The target was the acyl carrier protein from Gemmatimonadales bacterium.

Target sequence: MGDESRISSRVRQLLAQVLDVPPDSIGPGFSADSTGGWTSLNHLMLVSQLESEFEVVFSNQEIGELTSFTAIIEALGRRLDAGT

Starting minibinder sequence: HRVLRNMVKKEGKDEVIKQLDDRIALLDAIINSDDPEVSDAIKRLAKTLKKTYEKHKEIVKSL

Predicted starting complex, target first:
Amino acid sequence: MGDESRISSRVRQLLAQVLDVPPDSIGPGFSADSTGGWTSLNHLMLVSQLESEFEVVFSNQEIGELTSFTAIIEALGRRLDAGT
Amino acid sequence: HRVLRNMVKKEGKDEVIKQLDDRIALLDAIINSDDPEVSDAIKRLAKTLKKTYEKHKEIVKSL
């Protein structure tokens, strides 16, 4: 219940690394709207690292929706579950 | 490569390859950029990510 999943933990780490923010600042409300550092460059680097880490390929529509911590986790869940 | 195989089944090999090529082209633009905000560290990471996409593309081609 309170435990963070392996996916959630890795996404938090990648967001923190790419956006140069403390991991503790990344919670359920963290989004491109709530931070100033989520540039187009950082967005591309983030998506590329997610796709590399999890071996997924997001659609162009999904990439445009990967603008928050929770949206990223949900999109990864869909891809990883559909892959089973 | 389970997720890649499922994507090929759903989207088709050609579409998945096109998406991977699009990613590679964007990373090439970063690697070759003169923009001072694109640091050497970002270019090194982009080169690594490009290699991963190229590996994924070869996997998809083999499916």
């Amino acid at each position: 219940m309170g435990d963070e999943s392996r996916i959630s933990s890795r996404v938090r780490q990648l967001l923190a690394q790419v956006l140069d923010v403390p991991p503790d600042s990344i919670g359920p409300g963290f989004s491109a709207d709530s931070t100033g550092g989520w540039t187009s460059l950082n967005h591309l680097m983030l998506v590329s690292q997610l796709e590399s880490e999890f071996e997924v390929v997001f659609s162009n529509q999904e990439i445009g929706e990967l603008t928050s911590f929770t949206a990223i986790i949900e999109a990864l869940g869909r891809r990883l579950d559909a892959g089973t | 490569h389970r997720v890649l195989r499922n994507m090929v089944k759903k989207e088709g090999k050609d579409e998945v390859i096109k998406q991977l090529d699009d990613r590679i082209a964007l990373l090439d633009a970063i690697i070759n950029s003169d923009d001072p905000e694109v640091s050497d560290a970002i270019k090194r990471l982009a080169k690594t990510l490009k290699k991963t996409y190229e590996k994924h593309k070869e996997i998809v081609k083999s499916l």

All structures and binding outcomes here were predicted by computation, and none was measured in an experiment.

The first candidate swapped V to N at position 3, in the binder's first helix, and computed binding went up. Valine had rested against target V56. Asparagine kept that contact and added a hydrogen bond to the backbone of target F54, which probably outweighed binder N6 losing its hold on target G83. This design became the baseline.

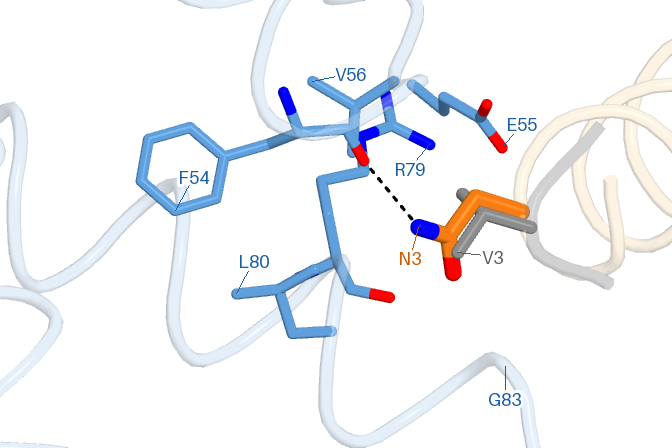
V to N at position 3 near target F54, E55 and V56, with the old side chain gray, the new one orange and target residues blue. The close-ups each come from a single predicted structure, whose polar contacts are dashed; the description keeps to bonds found in a majority of the models.

Swapping E to V at position 37, in a binder loop, left the score about level. Both side chains only grazed target L41, so the added hydrophobic surface probably had little to bury itself against. Elsewhere, binder L4 met target E55 and binder H56 met target S52, to no evident benefit. The swap was not kept.

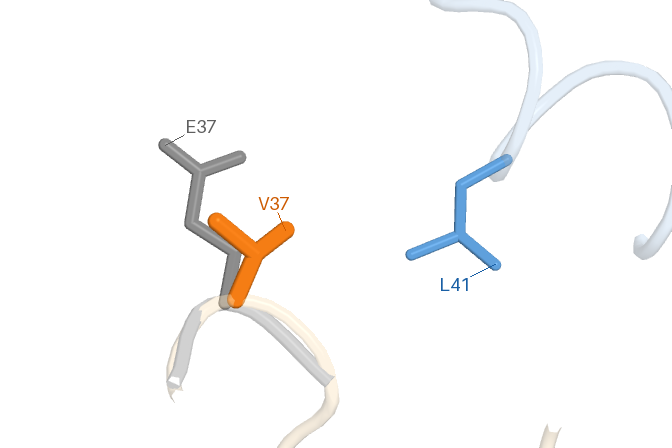
E to V at position 37, beside target L41.

With Y to W at position 53, in the third helix, computed binding went down sharply. Tyrosine had lain against target S48 and E51 and hydrogen-bonded to both. With tryptophan, the binder could not be placed reliably on the target. The larger ring, lacking a hydroxyl, may have suited neither the space nor its polar partners.

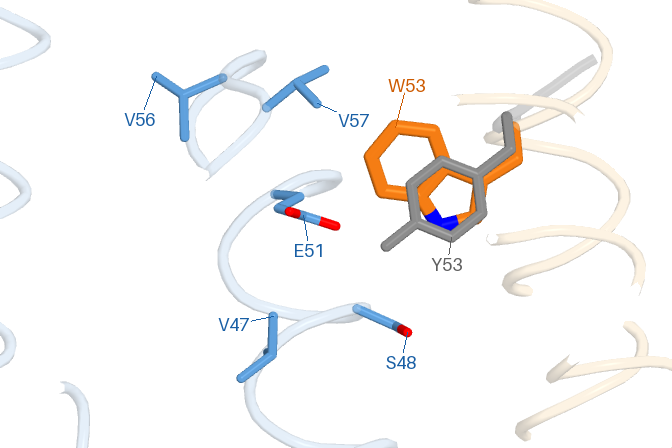
Y to W at position 53, with target V47, S48 and E51.

A candidate carrying L to E at position 20, in the second helix, was far inferior by the score. Leucine had made a hydrophobic contact with target V57, whereas the glutamate design gave no dependable bound structure. A likely reason was the cost of taking a charged group out of water and setting it against a nonpolar side chain.

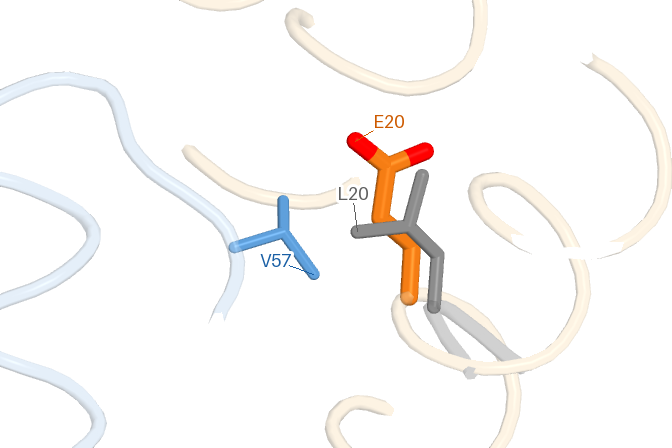
L to E at position 20, shown with target V57.

Computed binding also went down with L to N at position 20, though less steeply. Asparagine only brushed target V57, where leucine had sat closely, and binder I42 lost contact with target M45. A neutral amide was apparently easier to accommodate than a charge, but still a poor substitute for a hydrocarbon side chain. Leucine stayed.

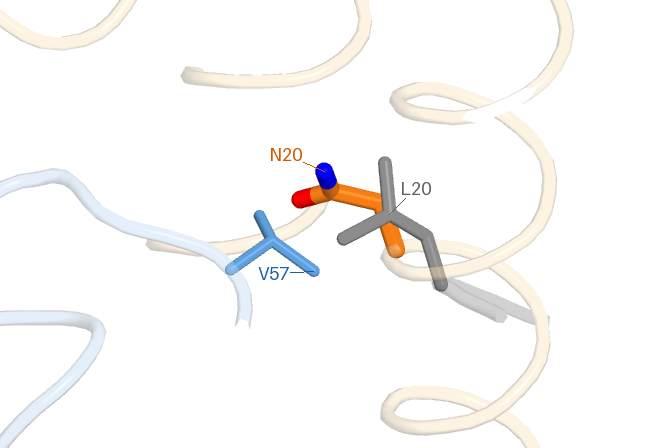
L to N at position 20, next to target V57.

The swap of K to I at position 10, in the first helix, was superior by the score. Lysine had made no lasting contact, while isoleucine lightly touched target R79. Removing a positive charge near that arginine may have eased repulsion. Contacts also formed from binder L4 to target E55 and from binder H56 to target S52, although these had brought no gain in the position 37 candidate. I10 joined N3 in the baseline.

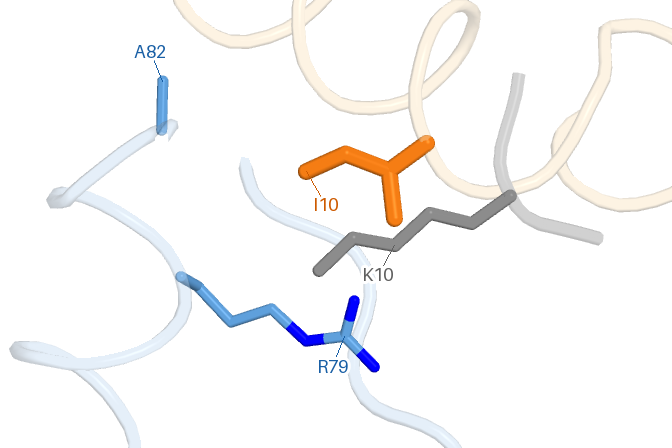
K to I at position 10, facing target R79 and A82.

Next came E to D at position 11, in the same helix, and computed binding rose. Both acids formed a salt bridge with target R79. Aspartate is one carbon shorter and may have given up less freedom in making that pair, but the contacts did not clearly explain the gain. The only other difference was that binder R23 no longer nestled against target E51, though their salt bridge remained. D11 was carried forward.

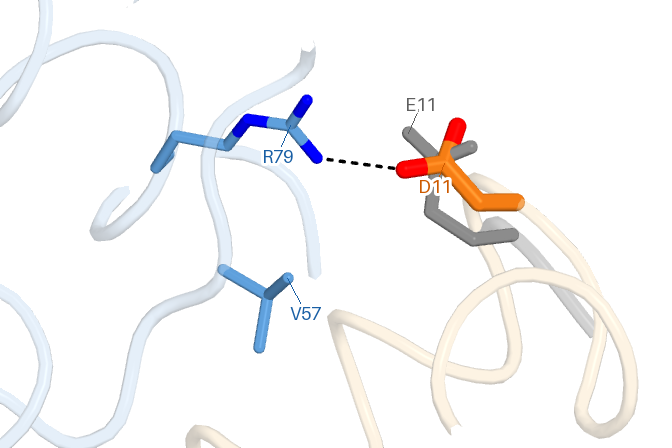
E to D at position 11, with target V57 and R79.

Against this new baseline, Y to A at position 53 was far inferior by the score. A methyl group could supply neither tyrosine's packing nor its hydrogen bonds with target S48 and E51. The disturbance spread, as binder L4, M7 and H56 came away from target E55, V57 and S52, respectively, while binder R23 settled back against target E51. The tyrosine thus seemed to help seat the surrounding interface.

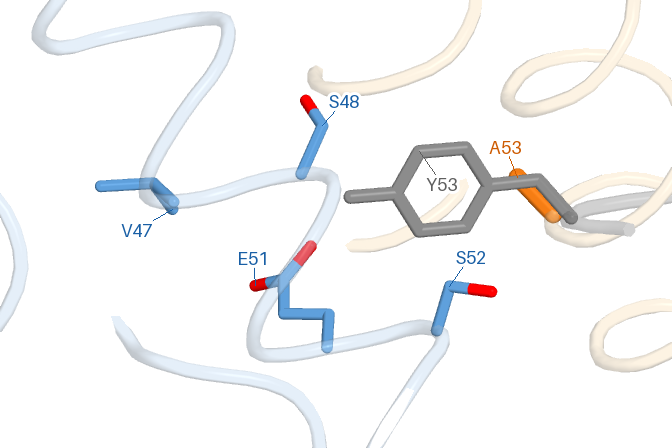
Y to A at position 53, among target V47, S48, E51 and S52.

Changing M to A at position 7, in the first helix, lowered computed binding. Methionine's long, flexible side chain had stretched across target V56, V57 and R79, whereas alanine just skimmed the latter two. No other contact changed, so the lost packing was the likely cause, and methionine was retained.

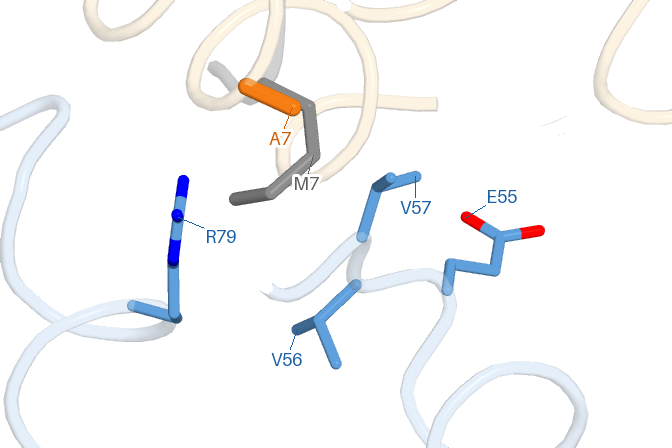
M to A at position 7, opposite target V56, V57 and R79.

The candidate with Y to S at position 53 showed a large drop in computed binding. Serine offered a hydroxyl, as tyrosine had, but kept no stable contact with target S48, E51 or any other residue. Binder R23 again moved against target E51 without rescuing the design. A hydroxyl alone appeared insufficient without the ring that gave it reach and filled the intervening space.

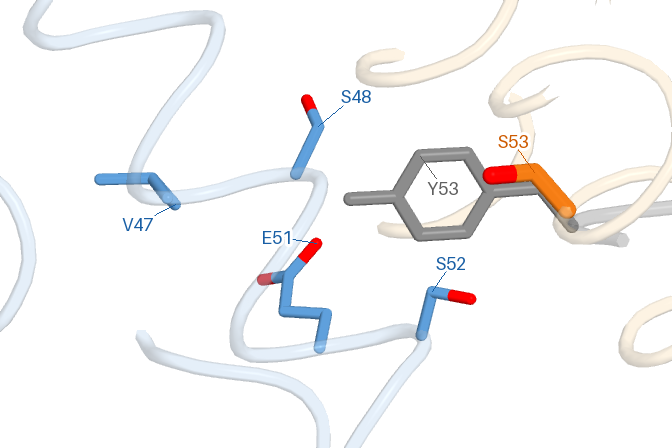
Y to S at position 53, with target S48, E51 and S52.

Swapping S to T at position 39, in a binder loop, made no appreciable difference to the score. Neither residue engaged the target steadily, so the extra methyl group presumably had nothing to act on. The baseline stood.

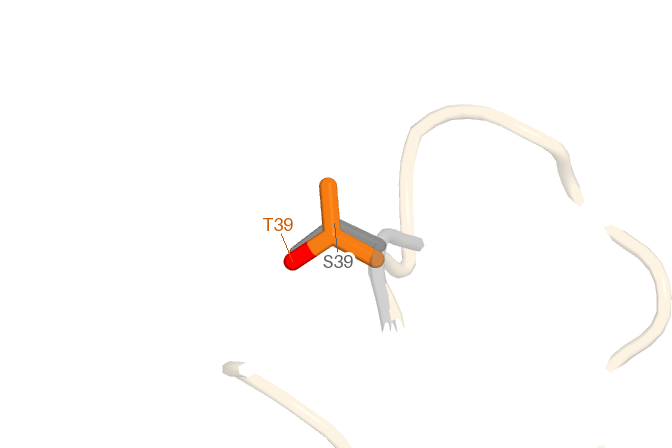
S to T at position 39, with no target residue near enough to draw.

After N to R at position 6, in the first helix, computed binding stayed about the same. In this baseline, asparagine leaned on target G83. Arginine instead lay along target L80 and A82 and hydrogen-bonded to the L80 backbone. The cost of ordering a long side chain near the target's chain end may have offset these contacts, and the swap was not adopted.

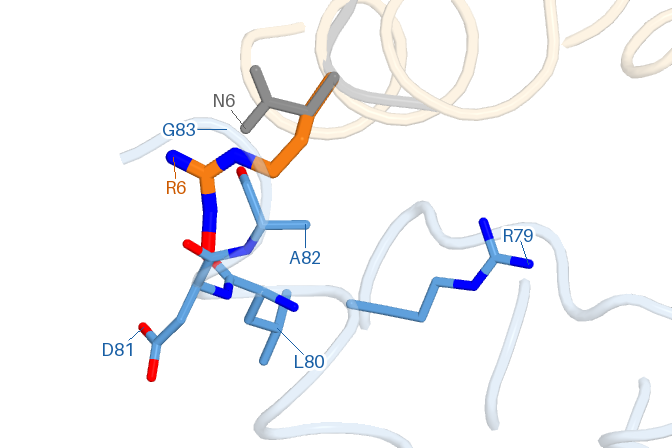
N to R at position 6, near target L80, A82 and G83.

The candidate with I to L at position 30, in the second helix, roughly tied with the baseline. Both isomers covered target L41 and L44, suggesting that this nonpolar patch accepted either branching pattern. Binder Y53 lost its hydrogen bond to target S48 without an evident penalty. Isoleucine remained.

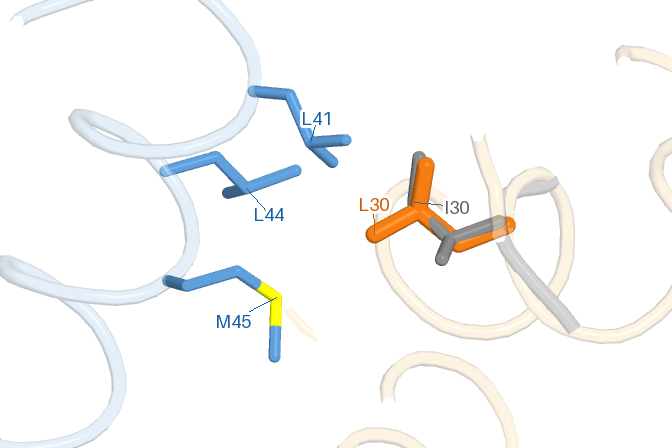
I to L at position 30, against target L41, L44 and M45.

Computed binding was likewise little changed by H to F at position 56, in the third helix. Phenylalanine sat against target S52 and E55 just as histidine had. The contact therefore seemed to need no ring nitrogen, but a more hydrophobic ring offered no advantage either, and histidine was kept.

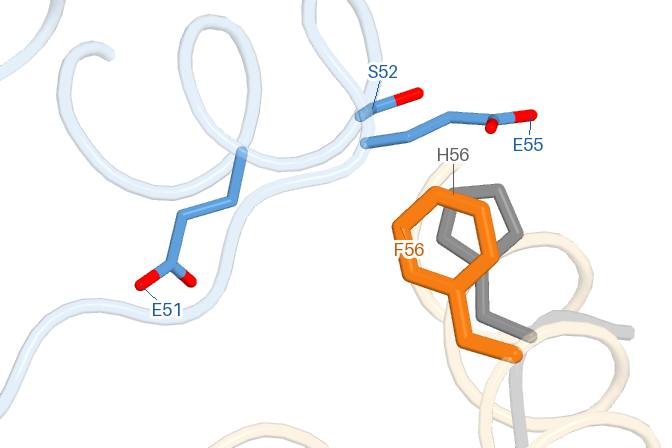
H to F at position 56, beside target E51, S52 and E55.

With L to H at position 4, in the first helix, the candidate was far inferior by the score. Leucine had rested on target E55, while the histidine design yielded no trustworthy arrangement of the complex. A flat, polar ring may have spoiled that contact or the packing of the binder's own helices. The contact with target E55 did not by itself explain so large a loss, since an earlier baseline had managed without it.

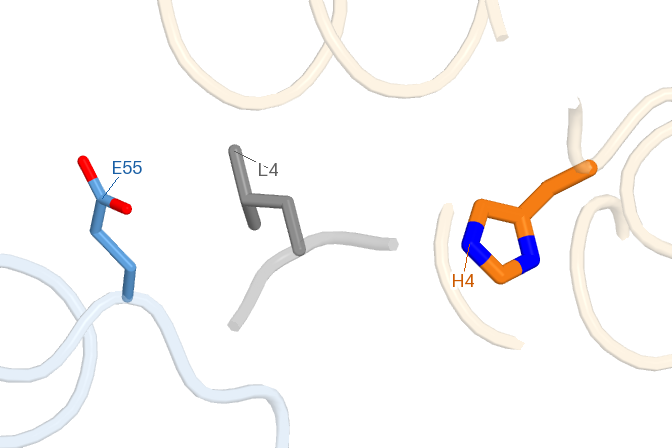
L to H at position 4 near target E55, with the variant overlaid on the earlier design's pose.

Swapping L to Q at position 27, in the second helix, sent computed binding far down. Leucine had only lightly met target M45 and S48. Glutamine hydrogen-bonded to target S48, binder Y53 gained a bond to that residue's backbone, and binder R23 closed against target E51. However, binder I30 left target L41 and L44, and binder M7 left target V57. The polar gains apparently could not repay the hydrophobic losses, so leucine may have mattered mainly by supporting the packing around it.

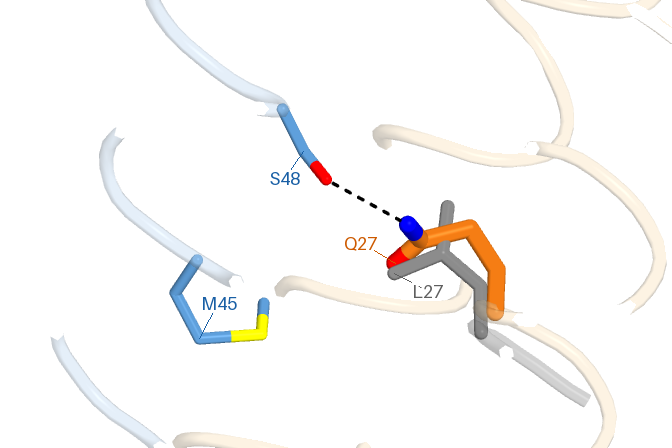
L to Q at position 27, facing target M45 and S48.

The candidate bearing D to G at position 11 was inferior by the score. With no side chain, glycine gave up the salt bridge to target R79, and neighbouring binder I10 lost a contact with target A82. This pointed to a useful role for the charge pair, although glycine's flexibility could also have loosened the helix. Aspartate stayed in the baseline.

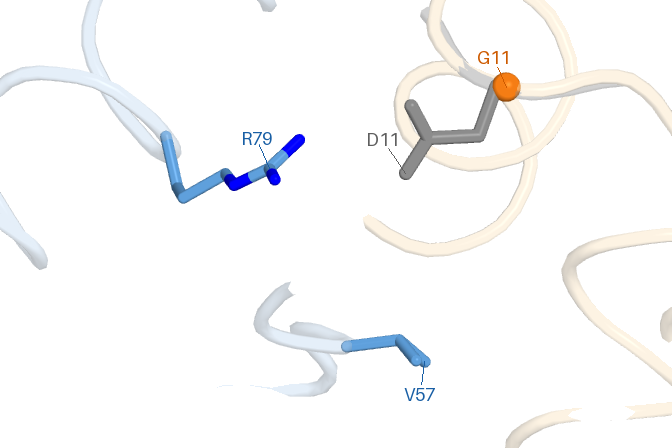
D to G at position 11, shown with target V57 and R79.

The score held roughly steady for L to V at position 20, and the swap was not kept. The shorter valine scarcely reached target V57, but binder V16 picked up a contact there, while binder Y53 lost its hydrogen bond to target S48. Given the losses with glutamate and asparagine, nonpolar character seemed to matter more at this position than exact length.

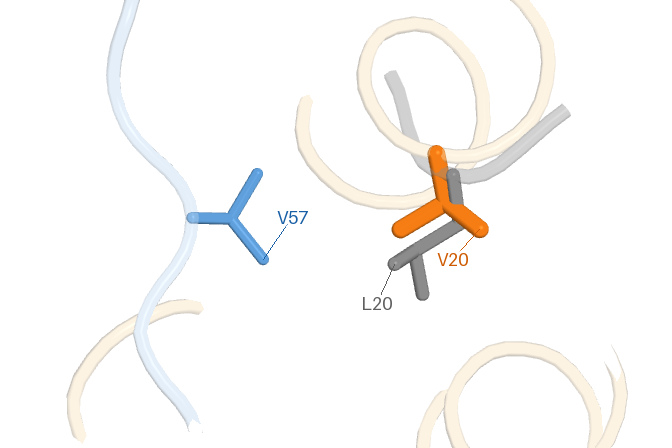
L to V at position 20, alongside target V57.

Swapping H to W at position 56 left computed binding about where it had been. Tryptophan kept histidine's contacts with target S52 and E55 and extended to target E51 and V57. Meanwhile, binder L20 parted from target V57, binder T52 parted from target S52, and binder Y53 lost its hydrogen bond to target S48. The bulky ring seemed to win contacts at its neighbours' expense, and the baseline was unchanged.

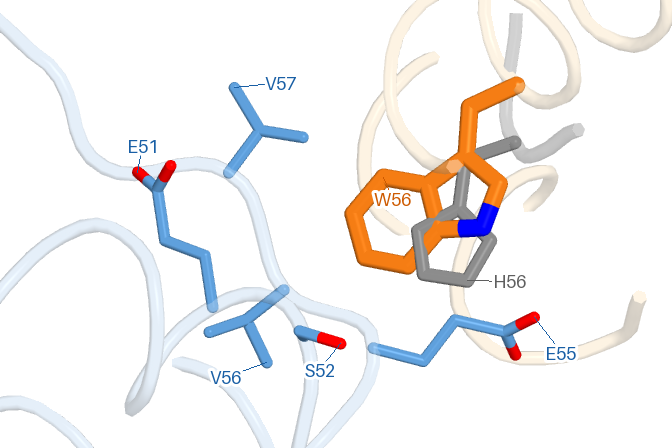
H to W at position 56, among target E51, S52, E55 and V57.

The best design overall combined V to N at position 3, K to I at position 10 and E to D at position 11, all in the first helix. It was far superior to the starting design by the score, and its interface was predicted with confidence.

Final minibinder sequence: HRNLRNMVKIDGKDEVIKQLDDRIALLDAIINSDDPEVSDAIKRLAKTLKKTYEKHKEIVKSL

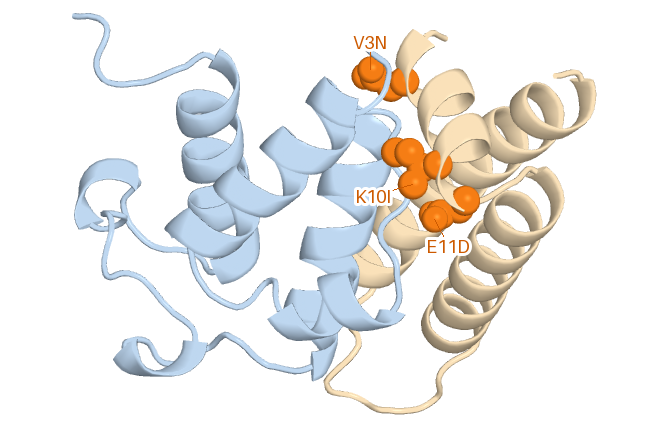
The whole final complex, with the target pale blue, the binder pale orange and the side chains that differ from the start as orange spheres.

For this target, the predictions favored tyrosine at binder position 53, with its ring against target S48 and E51 and its hydroxyl able to bond to them, although the bond to S48 appeared dispensable. Around target V56 and V57, they favored a long nonpolar side chain at binder position 7 and leucine or valine at position 20. Binder R23 paired with target E51 and bonded to the backbone of target F58. Binder L26, I30, I42, L45 and L49 covered the target helix from L41 to Q49. Of these last positions, only 30 was varied, and it accepted either isoleucine or leucine.

In the binder's first helix, computed binding benefited from an amide at position 3 that reached the backbone of target F54, isoleucine over lysine at position 10, and an acid at position 11, preferably aspartate, to pair with target R79. Binder position 56 accepted each aromatic ring tried, and loop positions 37 and 39 were indifferent to their swaps. The predictions disfavored shrinking or enlarging binder Y53, trimming away binder M7 or D11, and replacing the binder's leucines at positions 4, 20 and 27 with polar side chains, even where a new hydrogen bond resulted.